Computed effects of mutations in a nanobody facing Bacteriohemerythrin

The target was Bacteriohemerythrin from Halanaerobiaceae; the chain modelled may be one domain of it. Hemerythrin-like proteins are helical bundles that typically bind oxygen at a paired-iron centre.

Target sequence: MFEWKDSYSVGIEEIDKQHKNLLGIGEELVYVMENTTKGLDQYDEIKRLLKELYDYTVYHFTAEEKLMKKYDFIDLPSHQFQHKLFVKKIEEIDLDEFDNDQIDSTFKIMEFLSNWITNHILKIDPQYSKVLREKGVR

The binder was a nanobody of 118 residues, numbered sequentially along the chain.

Starting nanobody: QVQLQESGGGLVQAGGSLRLSCAGSGRTRGIPAMAWFRQAPGKEREFVSSIEWLDGDAVYRDSVKGRFTIARDNAANAVYLQMNSLKPEDTAVYYCAAKNYKTGSYYWGQGTQVTVSS

Predicted complex (target, then binder):
Amino acid sequence: MFEWKDSYSVGIEEIDKQHKNLLGIGEELVYVMENTTKGLDQYDEIKRLLKELYDYTVYHFTAEEKLMKKYDFIDLPSHQFQHKLFVKKIEEIDLDEFDNDQIDSTFKIMEFLSNWITNHILKIDPQYSKVLREKGVR
Amino acid sequence: QVQLQESGGGLVQAGGSLRLSCAGSGRTRGIPAMAWFRQAPGKEREFVSSIEWLDGDAVYRDSVKGRFTIARDNAANAVYLQMNSLKPEDTAVYYCAAKNYKTGSYYWGQGTQVTVSS
């Protein structure tokens, strides 16, 4: 889950860097969750990483939307809607009462988010990145 | 968390040029903007220039517009300030600053002295 591949590049250096960072947070979170199911007590670290995942997702989506707005990308509202749905999925995780019973449901959410990110980067982001690259954005 | 190292300051005659460099190090996942500020003796620190990391948009203080150019190097995590047509009024300690994406506040460098003689 959350593995970066060179095929994920959208040809915009700062966006590729942010995609790698976002995937890196997800990968670290899954690793810590796996250790916790093996009996290591890392619930505080899981909560910290979930908060970091949320914060970085908002930062990254804001950056993408800023670029799309700057260059008048026609389908910006559709992208914003998809971004809101992704953020809402992260928000389903109750950080205040996180315990061992929630770990299995959180793994399912992380698996969904990983597949969503991969599809979004491969199928959706090129819609705007291709247009922006034609305008000289690198 | 973020450490900034300025370089390139020094003594130069009026009309001359200097190029300041600022390299960032330390753990961070994002720096949305970097900036230069300056402080002359007995005065408040003042904004000089900023650059957005995402798209390279630059803003300049009016008094330096046309003389100073800010640039970024994404691969080096560095920002530069090319200062041309320097005036004695440009004499100050120049500080590099990096914006924290979570809080919007700045991380500060230690500063580099620029002295412009008549």
């Amino acid at each position: 889950m959350f593995e970066w591949k060179d095929s994920y590049s959208v040809g915009i250096e700062e966006i590729d860097k942010q995609h790698k960072n976002l995937l890196g947070i997800g990968e670290e979170l899954v690793y810590v969750m796996e250790n916790t199911t093996k009996g290591l007590d890392q619930y505080d670290e899981i909560k910290r990483l979930l908060k970091e995942l949320y914060d970085y997702t908002v930062y990254h989506f804001t950056a993408e939307e800023k670029l799309m707005k700057k260059y008048d990308f026609i389908d910006l509202p559709s992208h914003q809607f998809q971004h809101k749905l992704f953020v809402k999925k992260i928000e389903e995780i109750d950080l205040d009462e996180f315990d061992n019973d929630q770990i299995d449901s959180t793994f399912k959410i992380m698996e969904f988010l990983s597949n969503w990110i991969t599809n979004h980067i491969l199928k959706i982001d090129p819609q705007y990145s291709k247009v922006l690259r034609e305008k000289g954005v690198r | 968390q973020v450490q900034l190292q300025e370089s390139g300051g020094g003594l130069v005659q009026a009309g001359g040029s200097l190029r300041l460099s600022c390299a960032g190090s330390g753990r961070t996942r994002g720096i949305p903007a970097m900036a230069w500020f300056r402080q002359a003796p007995g005065k408040e620190r003042e904004f000089v220039s900023s650059i957005e990391w995402l798209d390279g948009d630059a803003v300049y203080r009016d008094s330096v517009k046309g003389r100073f150019t800010i640039a970024r190097d994404n691969a080096a995590n560095a920002v530069y300030l090319q200062m041309n047509s320097l005036k004695p009024e440009d004499t100050a300690v120049y500080y590099c600053a990096a914006k924290n994406y979570k809080t919007g506040s700045y991380y500060w460098g230690q500063g580099t002295q620029v002295t412009v003689s008549s």

The site lay on target helices and mixed acidic residues (Glu13, Glu14, Glu52, Asp55), lysines (Lys17, Lys51, Lys66, Lys70), Asn21, two tyrosines (Tyr56, Tyr59) and a greasy patch (Ile15, Ala63, Leu67). Every structure and every effect reported here was computed, the effects from a structure prediction model's score for the interface, and none was measured. Each mutant was built on the current lead, at first the starting nanobody.

Mutant 1 combined Glu52 to Asp with Leu54 to Arg, both in CDR2. Glu52 had formed a salt bridge with target Lys66, and Leu54 had packed against target Glu14, Ala63 and Leu67. Predicted binding was far weaker, and the lead stayed. No reliable pose emerged, so new contacts could not be read. A charged side chain probably suited the greasy patch poorly, though the two mutations were not separated.

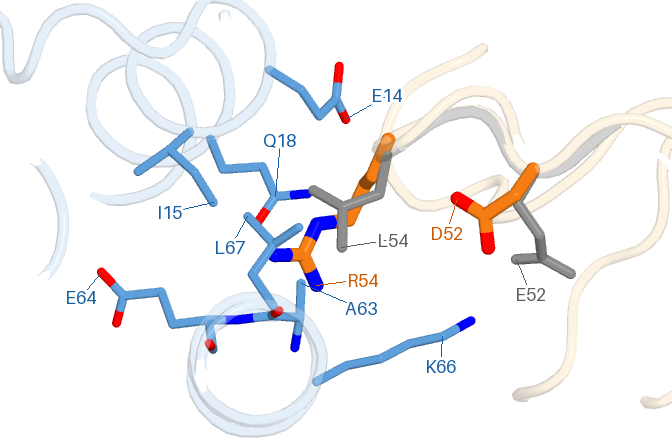
Close-up of Leu54 to Arg and Glu52 to Asp on the earlier pose (old gray, new orange, target blue), with target Glu14, Ala63, Lys66 and Leu67 among those drawn. In every panel, a dashed line is a polar contact in that particular model; the text goes by what most predictions agree on, which may be fewer bonds.

Mutant 2 paired Pro32 to Met in CDR1 with Leu54 to Lys. Pro32 had made only slight contact with target Tyr59; Leu54 had filled the patch described above. The pair was computed to be strongly unfavorable and was dropped. The model again settled on no trustworthy pose. Charge at position 54 was again a plausible cause, but Met32 could have contributed.

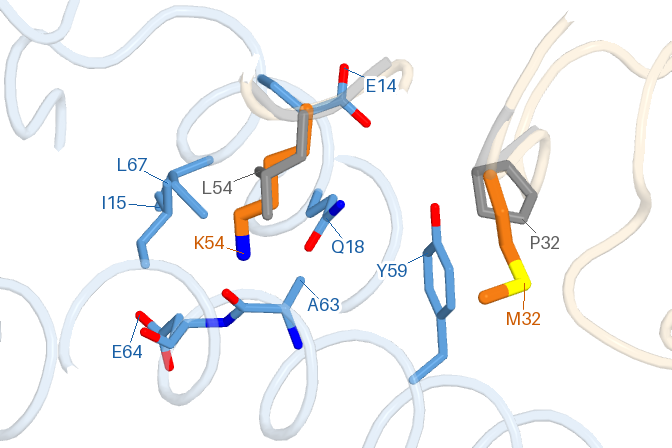
Close-up of Leu54 to Lys and Pro32 to Met on the earlier pose, with target Glu14, Tyr59, Ala63 and Leu67 among those drawn.

Mutant 3 carried Arg29 to Lys in CDR1 and Glu52 to Arg in CDR2. Arg29 had formed salt bridges with target Glu28 and Glu52, packed on Ile25, Glu52 and Tyr56, and made backbone hydrogen bonds to Asn21 and Tyr56. Glu52 had paired with Lys66. Predicted affinity decreased greatly, so the lead was kept. With no dependable pose, the likeliest inference was that Arg52 set like charge against Lys66.

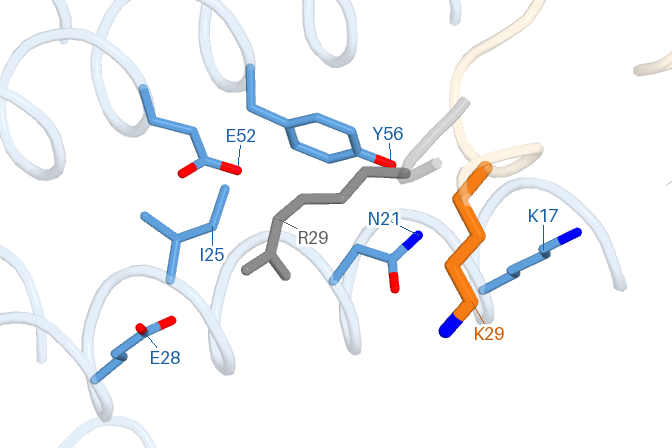
Close-up of Arg29 to Lys on the earlier pose, with target Lys17, Asn21, Ile25, Glu28, Glu52 and Tyr56.

Mutant 4 changed Arg27 to Tyr in CDR1. Arg27 had sat near target Arg48, a like charge. Predicted binding was essentially unchanged, and the lead was retained. Tyr27 made no lasting target contact; binder Tyr101 gained packing on target Asp55, while Arg29 lost packing on Glu52. The old residue had offered little to lose, which may explain the result.

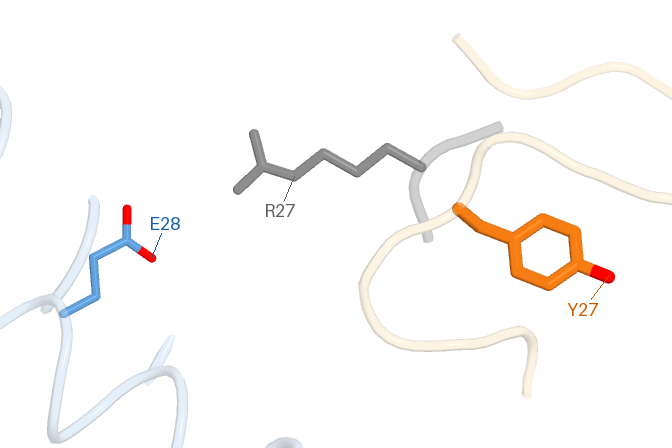
Close-up of Arg27 to Tyr, with target Glu28.

Mutant 5 changed Ile31 to Leu in CDR1, where Ile31 had only grazed target Tyr59. The model saw no meaningful difference, and the lead stood. Leu31 grazed Tyr59 in the same way. Elsewhere, Tyr101 gained packing on Asp55, and Arg29 lost its backbone hydrogen bond to Asn21 and its packing on Glu52. The two side chains are similar in size and greasiness, consistent with a neutral swap.

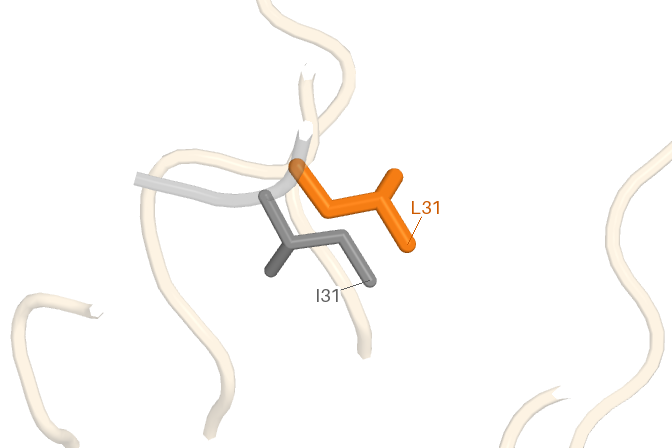
Close-up of Ile31 to Leu, with no target residue close enough to be drawn.

Mutant 6 joined Leu54 to Phe with Tyr101 to Phe in CDR3. Leu54 had packed on Glu14, Ala63 and Leu67, and Tyr101 on target Tyr56 and Tyr59. A large predicted loss followed, and the mutant was set aside. No confident placement was found. Phe54 may have been too bulky, but the contacts did not show which mutation mattered.

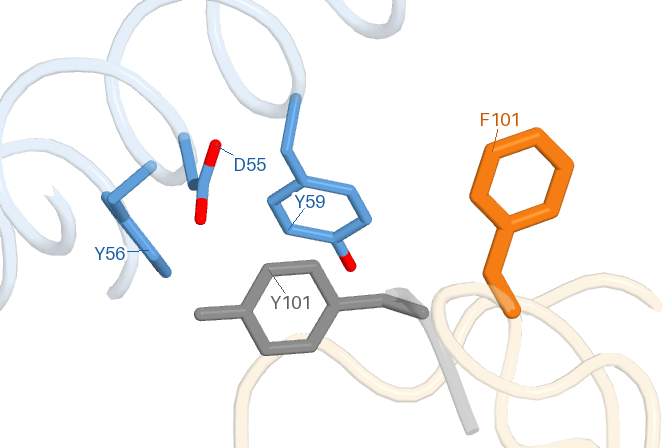
Close-up of Tyr101 to Phe on the earlier pose, with target Asp55, Tyr56 and Tyr59.

Mutant 7 carried Leu54 to Lys and Asp55 to Tyr. Leu54 had covered the greasy patch, while Asp55 had packed on target Lys70 and formed a salt bridge with it. The double mutation was predicted to weaken binding severely, leaving the lead in place. The pose was unreliable. The pair put a charge near the patch and removed one that had faced a lysine; either could have been harmful.

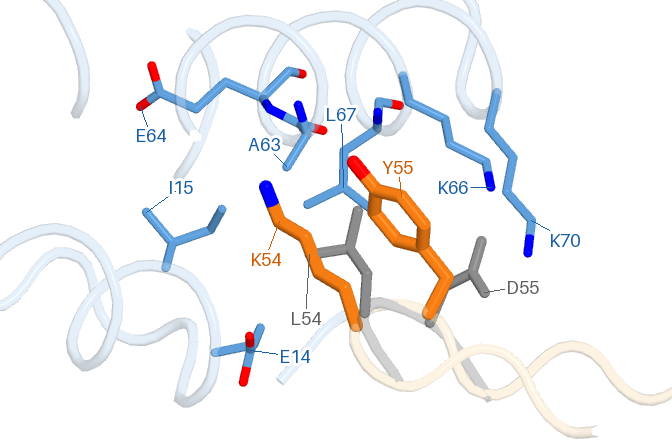
Close-up of Leu54 to Lys and Asp55 to Tyr on the earlier pose, with target Glu14, Ala63, Lys66, Leu67 and Lys70 among those drawn.

Mutant 8 changed Arg29 to Glu, reversing the charge of a residue that had bridged to Glu28 and Glu52 and made backbone hydrogen bonds to Asn21 and Tyr56. Predicted binding was stronger, and this mutant became the current lead. Glu29 packed on Asn21 and kept the backbone hydrogen bond to Tyr56, while Tyr101 gained packing on Asp55. The contacts did not explain the gain, since two salt bridges had disappeared.

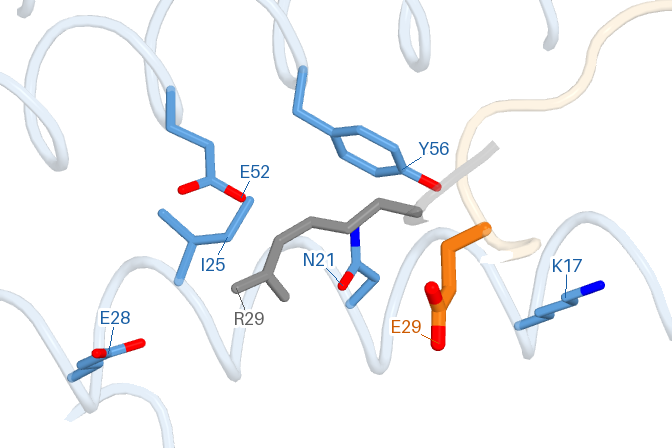
Close-up of Arg29 to Glu, with target Lys17, Asn21, Ile25, Glu28, Glu52 and Tyr56.

Mutant 9 added Pro32 to Val and Asp55 to Arg to the new lead. There, Pro32 packed on Tyr59, and Asp55 formed salt bridges with Lys66 and Lys70, packed on Lys70 and made a backbone hydrogen bond to it. Predicted affinity fell sharply, and the lead was unchanged. No sound pose was available. Arg55 would have brought like charge to two lysines, a probable but unisolated cause.

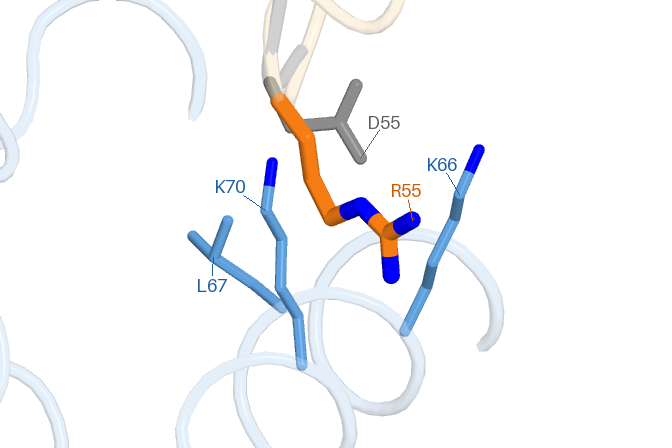
Close-up of Asp55 to Arg on the earlier pose, with target Lys66, Leu67 and Lys70.

Mutant 10 combined Thr28 to Lys with Leu54 to Ala. Thr28 had barely met target Lys17; Leu54 had packed on Glu14, Ile15, Ala63 and Leu67. The combination was computed to be highly unfavorable and was not carried forward. The pose could not be trusted. Ala54 probably filled the patch too little, although Lys28 beside Lys17 may also have hurt.

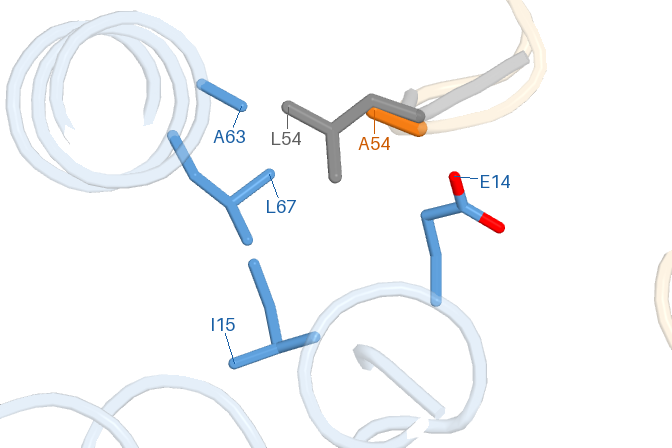
Close-up of Leu54 to Ala on the earlier pose, with target Glu14, Ile15, Ala63 and Leu67.

Mutant 11 replaced Trp53 with Leu and Leu54 with Val in CDR2. Trp53 had packed on and hydrogen-bonded to Glu14, beside the patch filled by Leu54. A predicted gain made this mutant the current lead. Leu53 only brushed Glu14, while Val54 still packed on Glu14, Ala63 and Leu67; Asp55 lost its salt bridge with Lys70. Val54 evidently remained greasy enough for the patch, but the contacts left the gain itself unexplained.

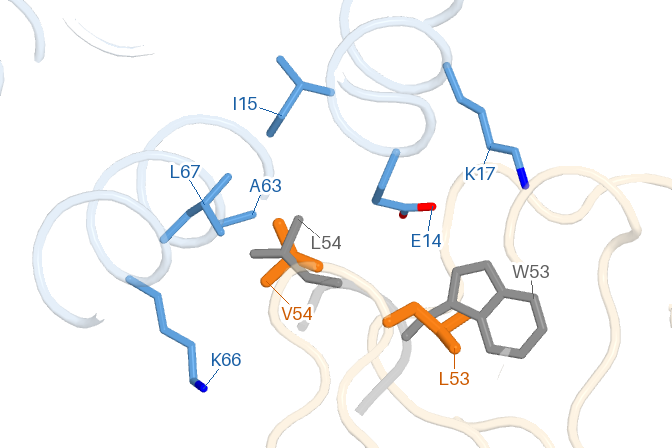
Close-up of Leu54 to Val and Trp53 to Leu, with target Glu14, Ile15, Lys17, Ala63, Lys66 and Leu67.

Mutant 12 carried Pro32 to Lys and Leu53 to Met. Pro32 had packed on Tyr59, and Leu53 had lightly touched Glu14. Binding was predicted to be much weaker, so the lead remained. No confident pose was returned. Lys32 introduced charge where a small nonpolar residue had met an aromatic ring, a possible cause that the pairing left untested.

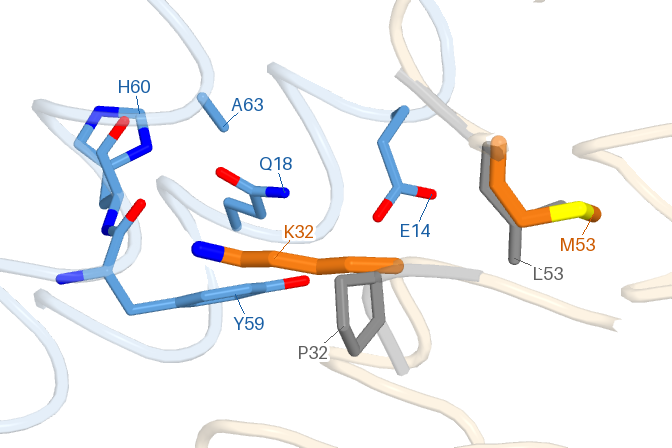
Close-up of Pro32 to Lys and Leu53 to Met on the earlier pose, with target Glu14, Gln18, Tyr59, His60 and Ala63.

Mutant 13 carried Gly30 to Leu and Pro32 to Ala in CDR1. Gly30 had skimmed Tyr56 and Tyr59; Pro32 had packed on Tyr59. The pair was computed to be favorable and became the current lead. Ala32 kept the Tyr59 packing, whereas Leu30 made no steady contact. Leu53 now packed on Glu14, and binder Lys102 packed on and bridged to target Asp55, although Thr28 lost a hydrogen bond to Lys17. The new pairing of opposite charges may have helped.

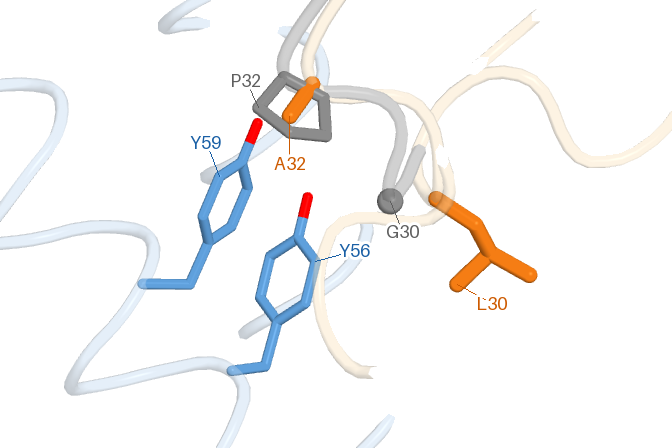
Close-up of Pro32 to Ala and Gly30 to Leu, with target Tyr56 and Tyr59.

Mutant 14 changed Lys102 to Arg in CDR3, where Lys102 had packed on Asp55 and formed a salt bridge with it. Predicted affinity held level, and the lead was kept. Arg102 preserved both contacts, and Ile31 gained a backbone hydrogen bond to Tyr59. Retaining the positive charge probably accounted for the neutral result.

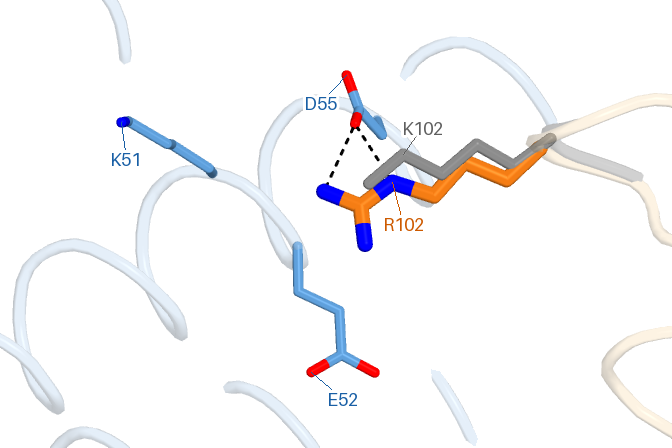
Close-up of Lys102 to Arg, with target Lys51, Glu52 and Asp55.

Mutant 15 joined Leu53 to Phe with Gly56 to Ala in CDR2. Leu53 had packed on Glu14, and Gly56 had only just reached Lys70. Predicted binding was weaker, and the lead survived. Phe53 merely brushed Glu14 and Lys17, and Ala56 held no steady contact. Asn74 gained a hydrogen bond to Glu14, but Arg27 lost one to Asn21, and Glu29 lost its packing on Lys17 and its backbone hydrogen bond to Tyr56. Glu29 and Asp73 also sat near like charges, Glu52 and Glu13. These losses fitted the decline without identifying the responsible mutation.

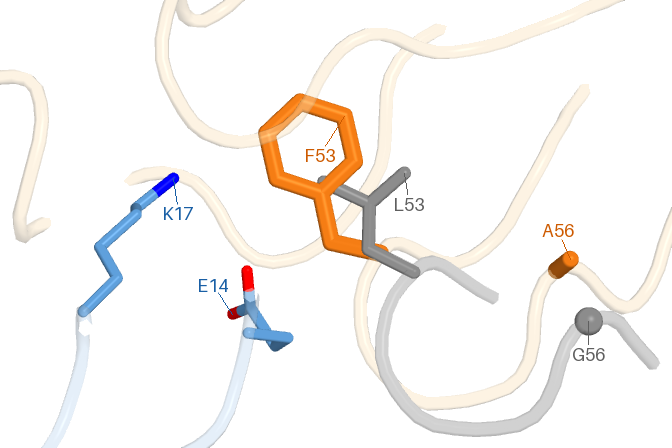
Close-up of Leu53 to Phe and Gly56 to Ala, with target Glu14 and Lys17.

Mutant 16 changed Asp55 to Met alone. Asp55 had bridged to Lys66, packed on Lys66 and Lys70, and made a backbone hydrogen bond to Lys70. The mutation was predicted to weaken binding greatly, and the lead was not replaced. Met55 packed on Lys66, Leu67 and Lys70 and kept the backbone hydrogen bond, but the salt bridge was gone, as were Glu52's bridge to Lys66 and Tyr101's packing on Asp55. Lost negative charge was the likeliest reason.

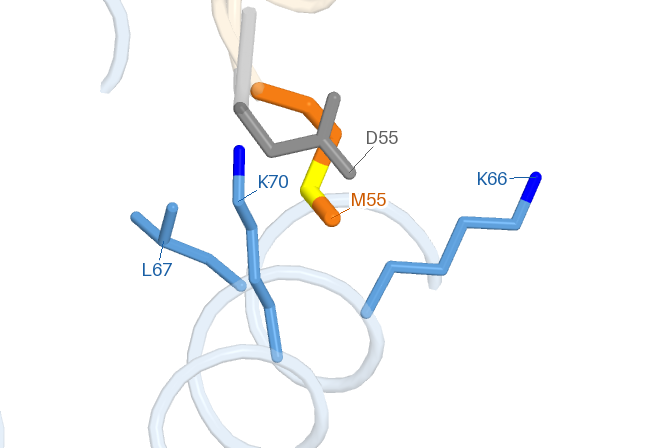
Close-up of Asp55 to Met, with target Lys66, Leu67 and Lys70.

The best design overall was therefore mutant 13, carrying Arg29 to Glu, Gly30 to Leu, Pro32 to Ala, Trp53 to Leu and Leu54 to Val. Its predicted binding was far stronger than that of the starting nanobody.

Final nanobody: QVQLQESGGGLVQAGGSLRLSCAGSGRTELIAAMAWFRQAPGKEREFVSSIELVDGDAVYRDSVKGRFTIARDNAANAVYLQMNSLKPEDTAVYYCAAKNYKTGSYYWGQGTQVTVSS

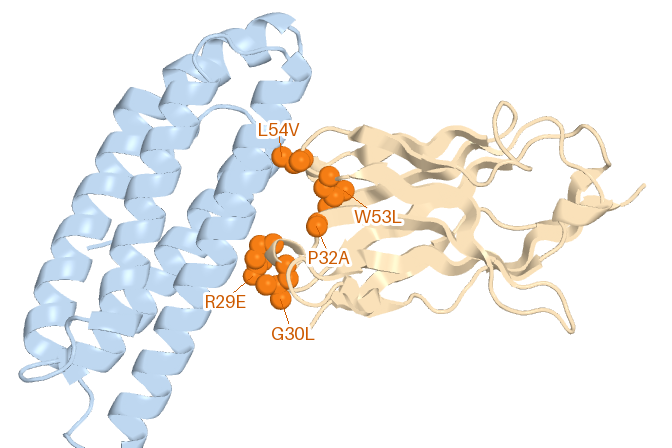
The whole final complex, with target pale blue, binder pale orange and the side chains that differ from the start as orange spheres.

What this target wanted from a binder, according to the predictions, was a CDR2 that combined grease with negative charge. Position 54 favored a mid-sized aliphatic residue, Leu or Val, against Ala63 and Leu67; Arg, Lys, Phe and Ala all appeared in much weaker mutants, though always with a second mutation. Position 55 favored Asp facing Lys66 and Lys70, and the single change to Met gave the clearest evidence. Glu52, which paired with Lys66, was best left alone, since Asp and Arg there appeared only in failing pairs. Asp57, bridged to Lys70, was never tested.

Around this core, the predictions favored Glu over Arg at position 29, for reasons the contacts left open. They also favored Ala32 against Tyr59 and Leu53 near Glu14, each judged only in combination. Tyr101 packed on Tyr56 and Tyr59 and was worth keeping, while position 102 accepted Lys or Arg opposite Asp55. Positions 27 and 31 tolerated the single changes tried. The main things to avoid were positive charge facing Lys66 and Lys70, and charged or poorly sized side chains at position 54.